Engineer: The target is a CUB domain-containing protein from Paragonimus, possibly just one domain of it: MHFSPVVKAQAECNNGVIASTSPITYPSIGNYPPNAFCNWRMEVAAGLRVKTTFSSVSIEPSTTPYNDFLLVFDGPTCTSAILAKITGSASPVVTSSDNNTSLMFISNGATQLTGFTASFASSKL

The starting minibinder has 66 residues: SRELRRALDALENPKSDFDEVEKELLAMAKDPDTKELVRFLVDVAKGGTKRQRRYIRAALKEAMEA

Predicted complex (target, then binder):
């Protein structure tokens, strides 16, 4: 039904190889660090989809040259299609096409905000 | 390919011409989603830390070779 990845006690950056337990709150406390590069992976039972709900989003809005952002992929890795780019306070609901989704969070060395909470649930077609 | 490896290795060099590296990677990318990932990550590599450039090289290698 739900997935059970090894989500570290800190709920900090992981390498995204392991399916996550819902919810993920990043960072677990305070503001996200500068120069982060983090991945998370979510897997539900075959035949179901991953429905991801974002809340408490506070990520520095994008400007050039680069900024802080969260990418949502339609699969277990960054080789999958990009479903969403999240900055600012955007709180979309994103549903994968199959039983995996993954997240990639990147921050620069400038402003750090409070990050995000991502909740994962199984969804039928 | 030799050209892909050179472009990926250039991501780890902070003195690289990242605009040219991005152009090269975009030309070799297999689909629009890979192209979009290249644009996001090369921009970060340009201003990033050594650790971020390493992670970006690894992610793009995976995406470009998939």
């Amino acid at each position: 039904m739900h997935f059970s990845p090894v989500v570290k006690a800190q709920a900090e950056c992981n390498n995204g190889v392991i399916a996550s337990t819902s919810p993920i709150t990043y960072p677990s406390i305070g503001n996200y660090p500068p120069n982060a590069f983090c991945n998370w992976r979510m897997e539900v039972a075959a035949g179901l989809r991953v429905k991801t709900t974002f809340s408490s989003v506070s990520i520095e809005p994008s400007t050039t040259p680069y900024n802080d952002f969260l990418l949502v992929f339609d699969g277990p890795t960054c080789t999958s299609a990009i479903l969403a780019k999240i900055t600012g306070s955007a709180s979309p609901v994103v549903t994968s096409s199959d039983n995996n989704t993954s997240l990639m969070f990147i921050s620069n060395g400038a402003t750090q905000l409070t990050g995000f909470t991502a909740s994962f649930a199984s969804s039928k077609l | 390919s030799r050209e892909l490896r050179r472009a990926l290795d250039a991501l780890e060099n902070p003195k690289s011409d990242f605009d040219e590296v991005e152009k090269e990677l975009l030309a070799m990318a297999k689909d629009p989603d890979t192209k979009e990932l290249v644009r996001f990550l090369v921009d970060v590599a340009k201003g990033g830390t050594k650790r971020q450039r390493r992670y970006i090289r690894a992610a793009l290698k995976e995406a470009m070779e998939a």

How does it sit?

Analyst: Binder helices 3 and 4 lie against the target's strands and neighbouring loops. Binder Leu37, Phe40, Val44, Tyr55 and Ile56 cover a hydrophobic patch that includes target Phe37, Phe69, Leu71, Phe73 and Ile106. Binder Gln52 hydrogen-bonds to the backbone of target Asn35, Ala36 and Ser107. All structures and outcomes here are model predictions, so experiments might disagree.

Engineer: What happens to affinity with A10K/A63R?

Analyst: Predicted affinity rises sharply, making this the working design. Binder Ala63 only grazes target Cys78 and Thr79, whereas arginine packs against both and hydrogen-bonds to the backbone of Cys78 and Ser80. Binder Asp33 also gains a hydrogen bond to target Ile82's backbone. Position 10 makes no lasting contact, so Arg63 is the likelier contributor, though the substitutions come together.

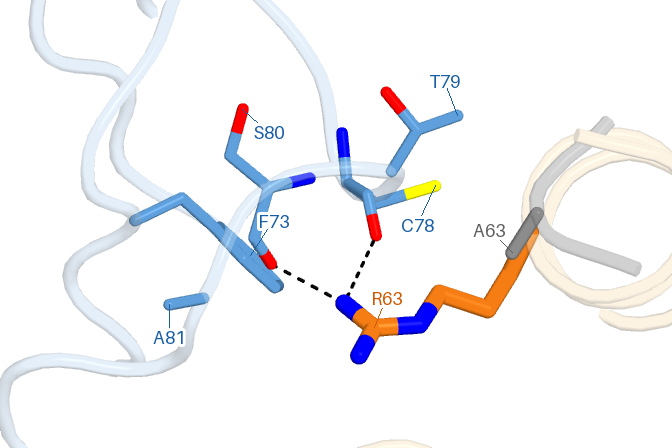
A63R beside target Cys78, Thr79 and Ser80, with the old side chain gray, the new one orange and target residues blue. Only one of the repeated predictions is pictured each time, with dashes for its possible hydrogen bonds; the discussion ignores those that don't recur across predictions.

Engineer: Where does R39G/Q52N/Y55S stand relative to the working design?

Analyst: Far behind in predicted binding. The shorter Asn52 bonds to target Asn35's backbone but loses Gln52's bonds to Ala36 and Ser107. Ser55 keeps tyrosine's contact with target Phe37 but loses Asn14. Gly39 brushes target Tyr66 as arginine does, but may weaken the helix. Any of these could contribute.

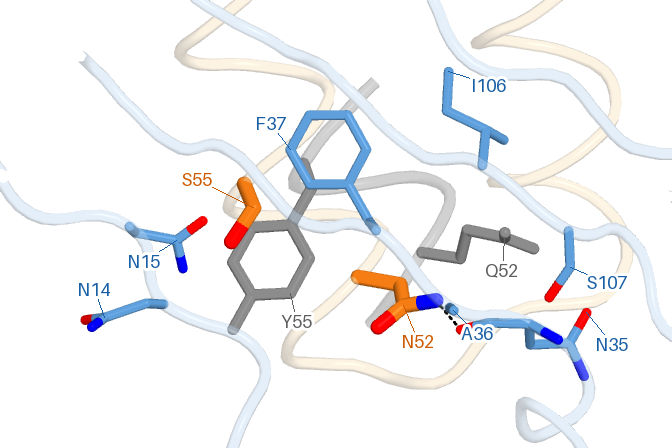
Q52N and Y55S near target Asn14, Asn35, Ala36, Phe37 and Ser107.

Engineer: Characterise the effect of Y55L/E62R/R63Y.

Analyst: Strongly unfavourable in the prediction. It removes binder Tyr55 from target Asn14 and Phe37, Glu62 from Thr79, and Arg63 from its backbone partners. The mutant has no reliable placement, so there are no new contacts to interpret.

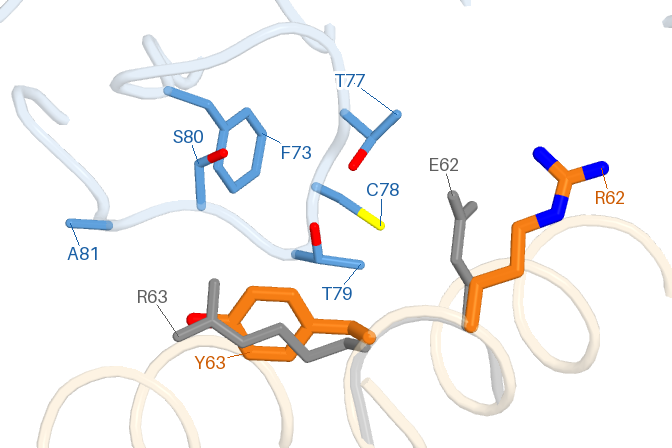
E62R and R63Y, overlaid on the earlier design's pose, near target Cys78, Thr79 and Ser80.

Engineer: Does E62N compromise binding?

Analyst: Yes, the predicted loss is large. Binder Glu62 rests against target Thr79, which asparagine scarcely reaches. Binder Arg63 also loses its packing on Cys78, and Asp33 its bond to Ile82. Glutamate's length or charge may help seat the binder along this target loop.

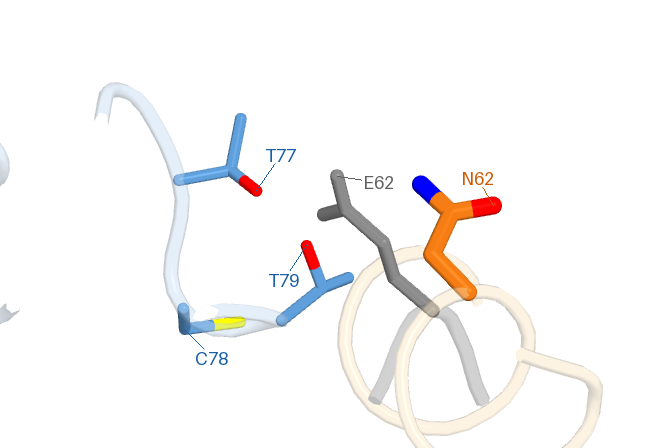
E62N beside target Thr77, Cys78 and Thr79.

Engineer: How does affinity respond to R6K/P32E/Y55K?

Analyst: Predicted affinity rises, and this becomes the working design. Binder Lys55 gives up tyrosine's contact with target Asn14 but still lies against Phe37, where its hydrocarbon stem and positive tip could suit the aromatic ring. Positions 6 and 32 have no persistent target contact, although replacing proline might steady helix 3. The credit cannot be divided.

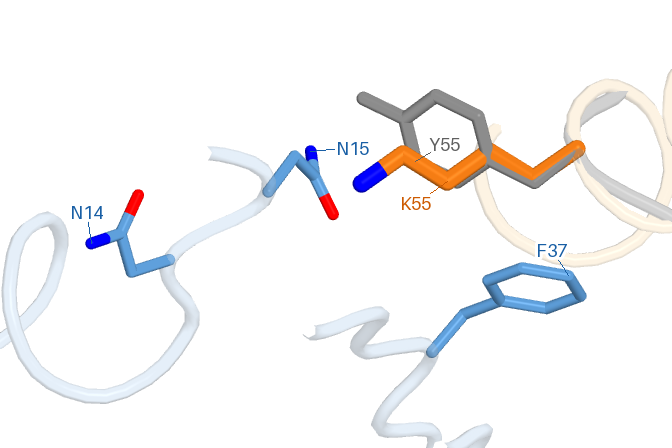
Y55K near target Asn14, Asn15 and Phe37.

Engineer: Where does R63V stand?

Analyst: Far behind the working design in predicted binding. Valine still packs against target Cys78 and Thr79, but arginine's hydrogen bonds to the Cys78 and Ser80 backbone disappear. This lone substitution suggests that the loop wants a long hydrogen-bond donor and that packing is insufficient.

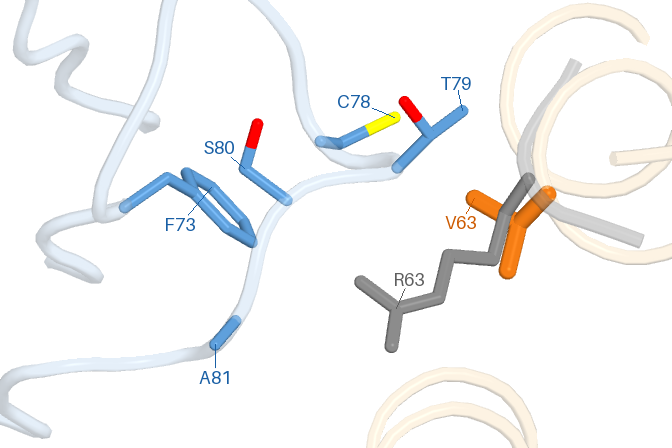
R63V beside target Cys78, Thr79 and Ser80.

Engineer: What is the effect of F40L?

Analyst: Favourable: predicted binding improves, and the substitution joins the working design. Binder Leu40 keeps phenylalanine's contacts with target Phe69, Leu71 and Lys85, while dropping Tyr66. No new contact explains the gain; perhaps the smaller hydrophobic side chain fits more comfortably.

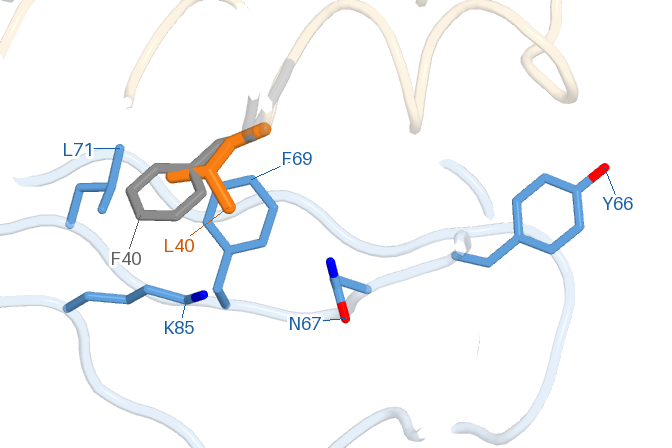
F40L among target Tyr66, Phe69, Leu71 and Lys85.

Engineer: Does I56V compromise binding?

Analyst: No, it is predicted to roughly match the working design, which stays unchanged. Binder Ile56 packs against target Phe37, while valine only skims it. Binder Leu41 also loses contact with Phe69 and Ile106, so some loosening here appears tolerable.

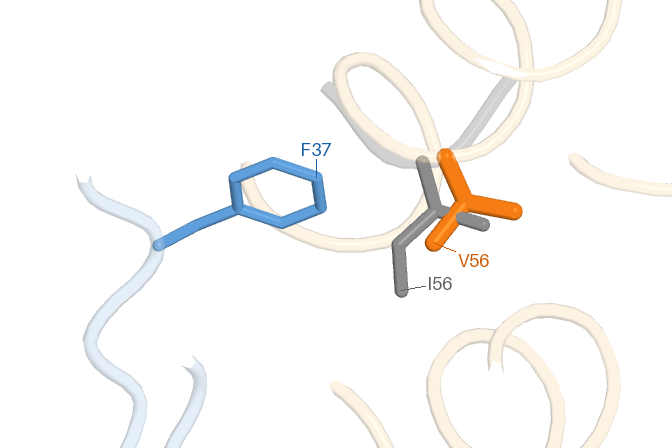
I56V beside target Phe37.

Engineer: What happens to affinity with L41V/A59S?

Analyst: Predicted affinity holds about steady, and neither substitution is kept. Binder Leu41's packing on target Phe69 and Ile106 fades to a light touch with valine. Ser59 brushes target Phe37, Cys78 and Met104, where alanine packs on Phe37. Neither snug fit seems essential.

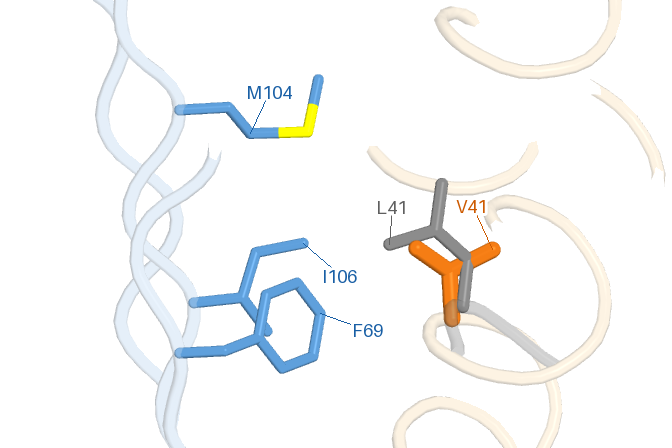
L41V near target Phe69, Met104 and Ile106.

Engineer: How does D33A/L37V compare with the working design?

Analyst: It falls behind in predicted binding. Binder Ala33 loses aspartate's hydrogen bond to target Ile82's backbone and most of its packing. Val37 settles against Ile82, whereas leucine lightly touches Leu71, Phe73 and Cys78. The lost bond is a plausible cause, but the shifted hydrophobic contact could matter too.

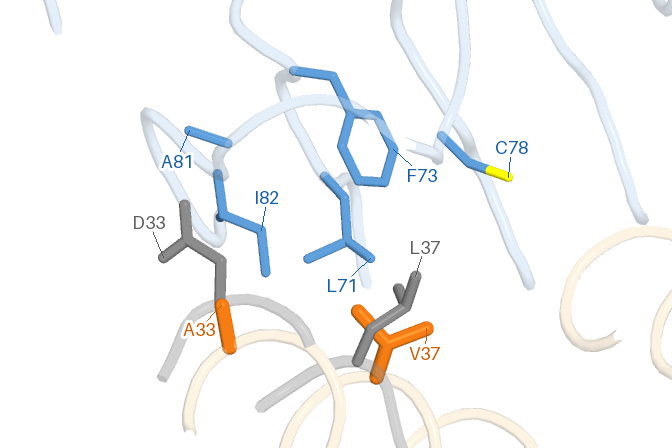
D33A and L37V near target Leu71, Phe73, Cys78 and Ile82.

Engineer: Characterise the effect of K55I.

Analyst: Unfavourable: predicted binding suffers. Isoleucine contacts target Phe37 as lysine does, but binder Ala59 loses that ring and Leu41 loses Phe69 and Ile106. Leu41's loss is tolerated with I56V, so lysine's charge or flexibility may be the more important difference.

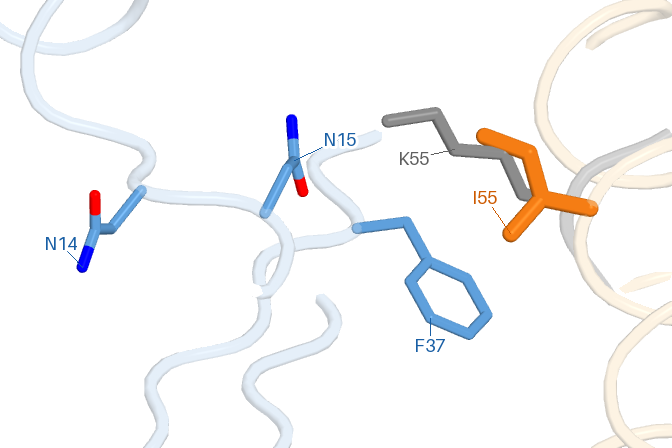
K55I near target Asn14, Asn15 and Phe37.

Engineer: Does V44L/R51K/I56V compromise binding?

Analyst: Yes, according to the prediction. The larger binder Leu44 keeps valine's contact with target Ile106 but trades Phe69 for Phe37, which Val56 only grazes. Position 51 has no lasting target contact. Since I56V alone is about neutral, suspicion falls on the bulk of Leu44, though its effect is not isolated.

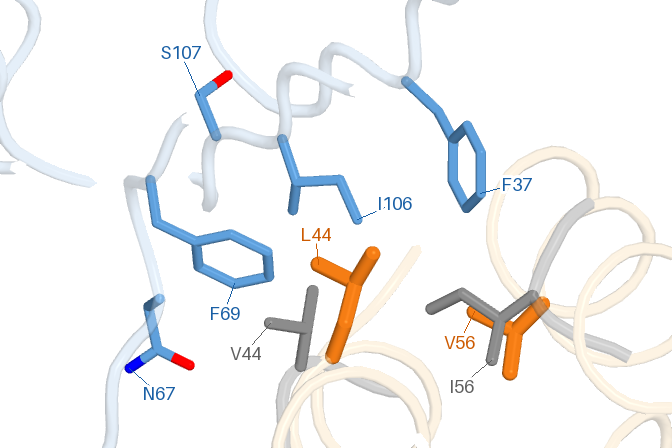
V44L and I56V near target Phe37, Phe69 and Ile106.

Engineer: What does T49S do to affinity?

Analyst: Predicted affinity holds about steady, so threonine stays. Either side chain in this binder loop rests against target Asn35, suggesting that the methyl group is dispensable. Binder Gln52 loses its hydrogen bond to Asn35 at little apparent cost.

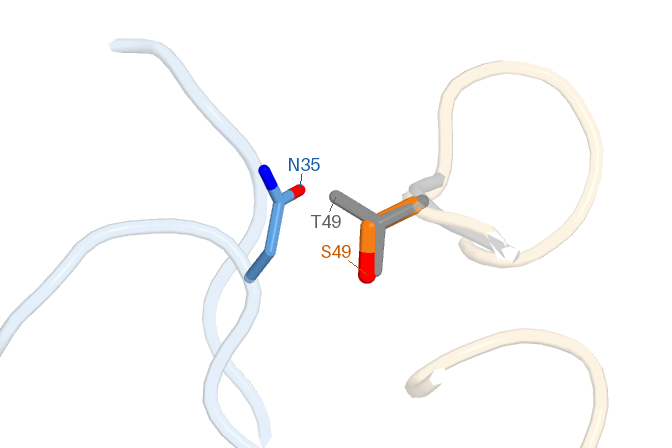
T49S beside target Asn35.

Engineer: Where does L37E stand?

Analyst: Far behind the working design in predicted binding, with no dependable pose. Binder Leu37 only brushes target Leu71, Phe73 and Cys78, but those surroundings are nonpolar. Glutamate would probably have to shed water there without a compensating partner, so even a light contact can restrict the chemistry.

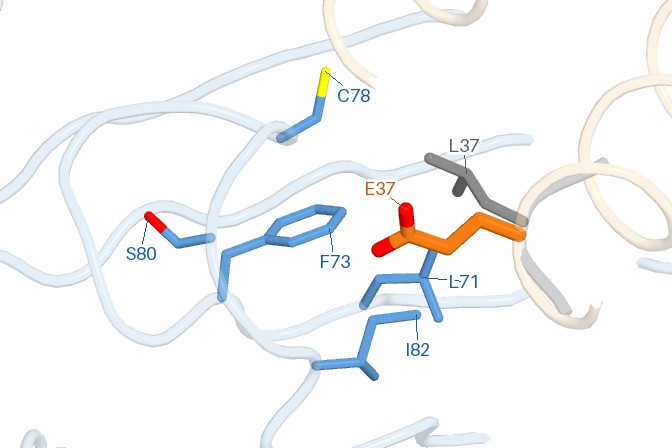
L37E, overlaid on the earlier design's pose, near target Leu71, Phe73 and Cys78.

Engineer: Characterise the effect of E36K/D43A/A59S.

Analyst: Neutral: predicted binding is about the same, and the working design stands. Binder Glu36 grazes target Lys85, while its replacement packs against Ile82. Ala43 gives up aspartate's contact with Pro65 and brushes Asn67, and Ser59 again sits loosely by Phe37. These positions look permissive, although gains and losses could cancel.

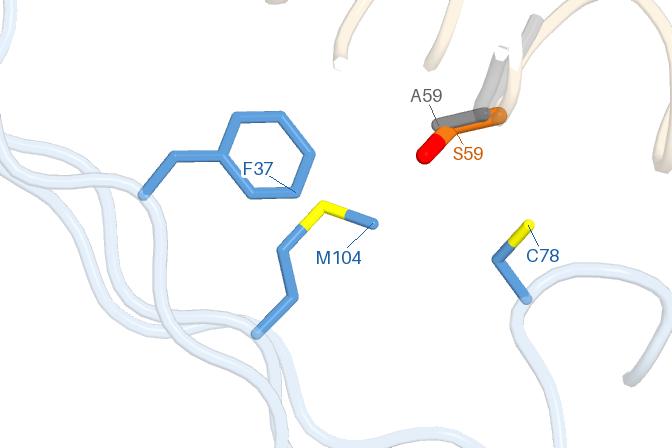
A59S near target Phe37, Cys78 and Met104.

Engineer: Does L41S/K55L compromise binding?

Analyst: Yes, predicted binding weakens. Binder Ser41 loses leucine's contacts with target Phe69 and Ile106 altogether. Leu55 still meets Phe37 but, like isoleucine, lacks lysine's charge. The missing hydrophobic cover, the missing charge or both could be responsible.

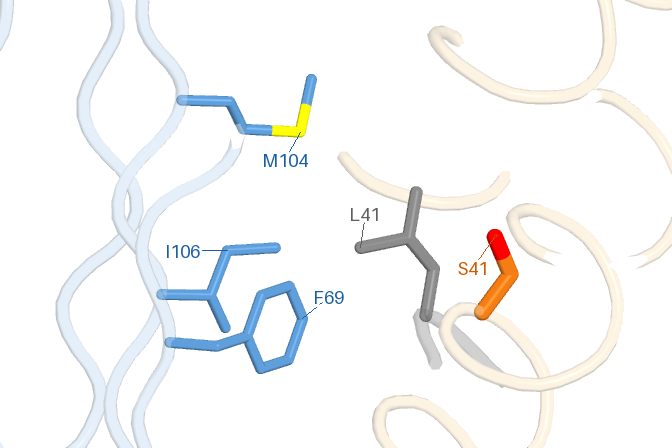
L41S near target Phe69, Met104 and Ile106.

Engineer: What happens to affinity with E36Q?

Analyst: Predicted affinity holds about steady, so it is not adopted. Binder Gln36 packs against target Ile82 instead of grazing Lys85 as glutamate does. The negative charge here appears unnecessary.

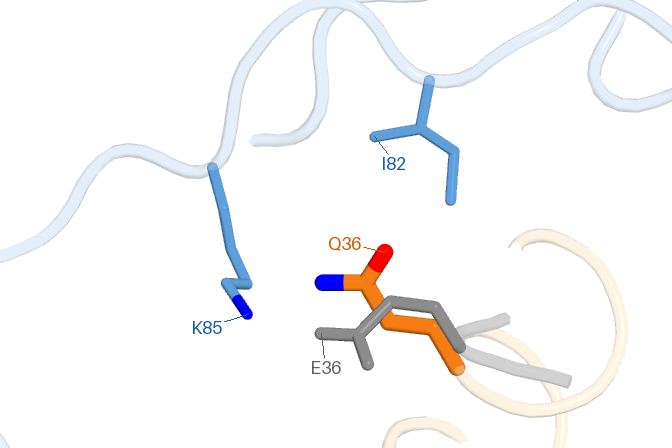
E36Q near target Ile82 and Lys85.

Engineer: Which design is best overall?

Analyst: The one carrying R6K/A10K/P32E/F40L/Y55K/A63R, which has a confidently modelled interface and far better predicted binding than the start: SRELRKALDKLENPKSDFDEVEKELLAMAKDEDTKELVRLLVDVAKGGTKRQRRKIRAALKERMEA

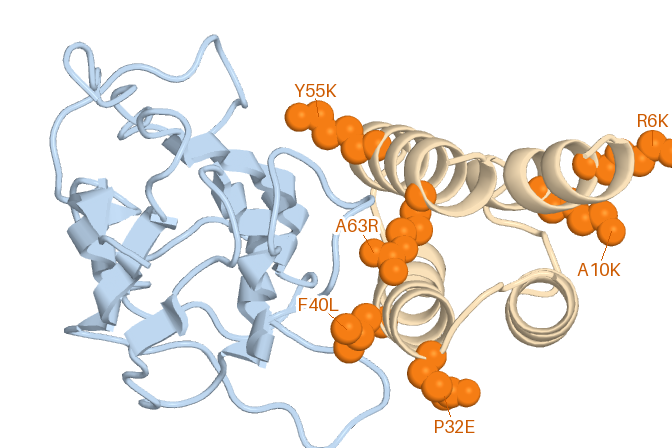
The final complex, with the target pale blue, the binder pale orange and side chains that differ from the start as orange spheres.

Engineer: So what does this target want from a binder?

Analyst: The predictions favour a closely fitted hydrophobic centre with polar anchors around it. Along the target loop from Cys78 to Ser80, they favour binder Arg63 for backbone hydrogen bonds and Glu62 against Thr79. Binder Asp33 bonding to target Ile82 and Gln52 reaching Ala36 and Ser107 also look worth keeping, though the evidence comes from combined substitutions.

In the centre, they favour leucine over phenylalanine at binder position 40, nonpolar residues at 37 and 41, and probably a compact valine at 44. Against target Phe37, binder Lys55 fares better than isoleucine. Binder positions 36, 43, 49, 56 and 59 appear to allow some variation.

The changes to avoid are an acidic residue at binder position 37, shortening Glu62 to asparagine, and trading Arg63's hydrogen bonds for packing alone.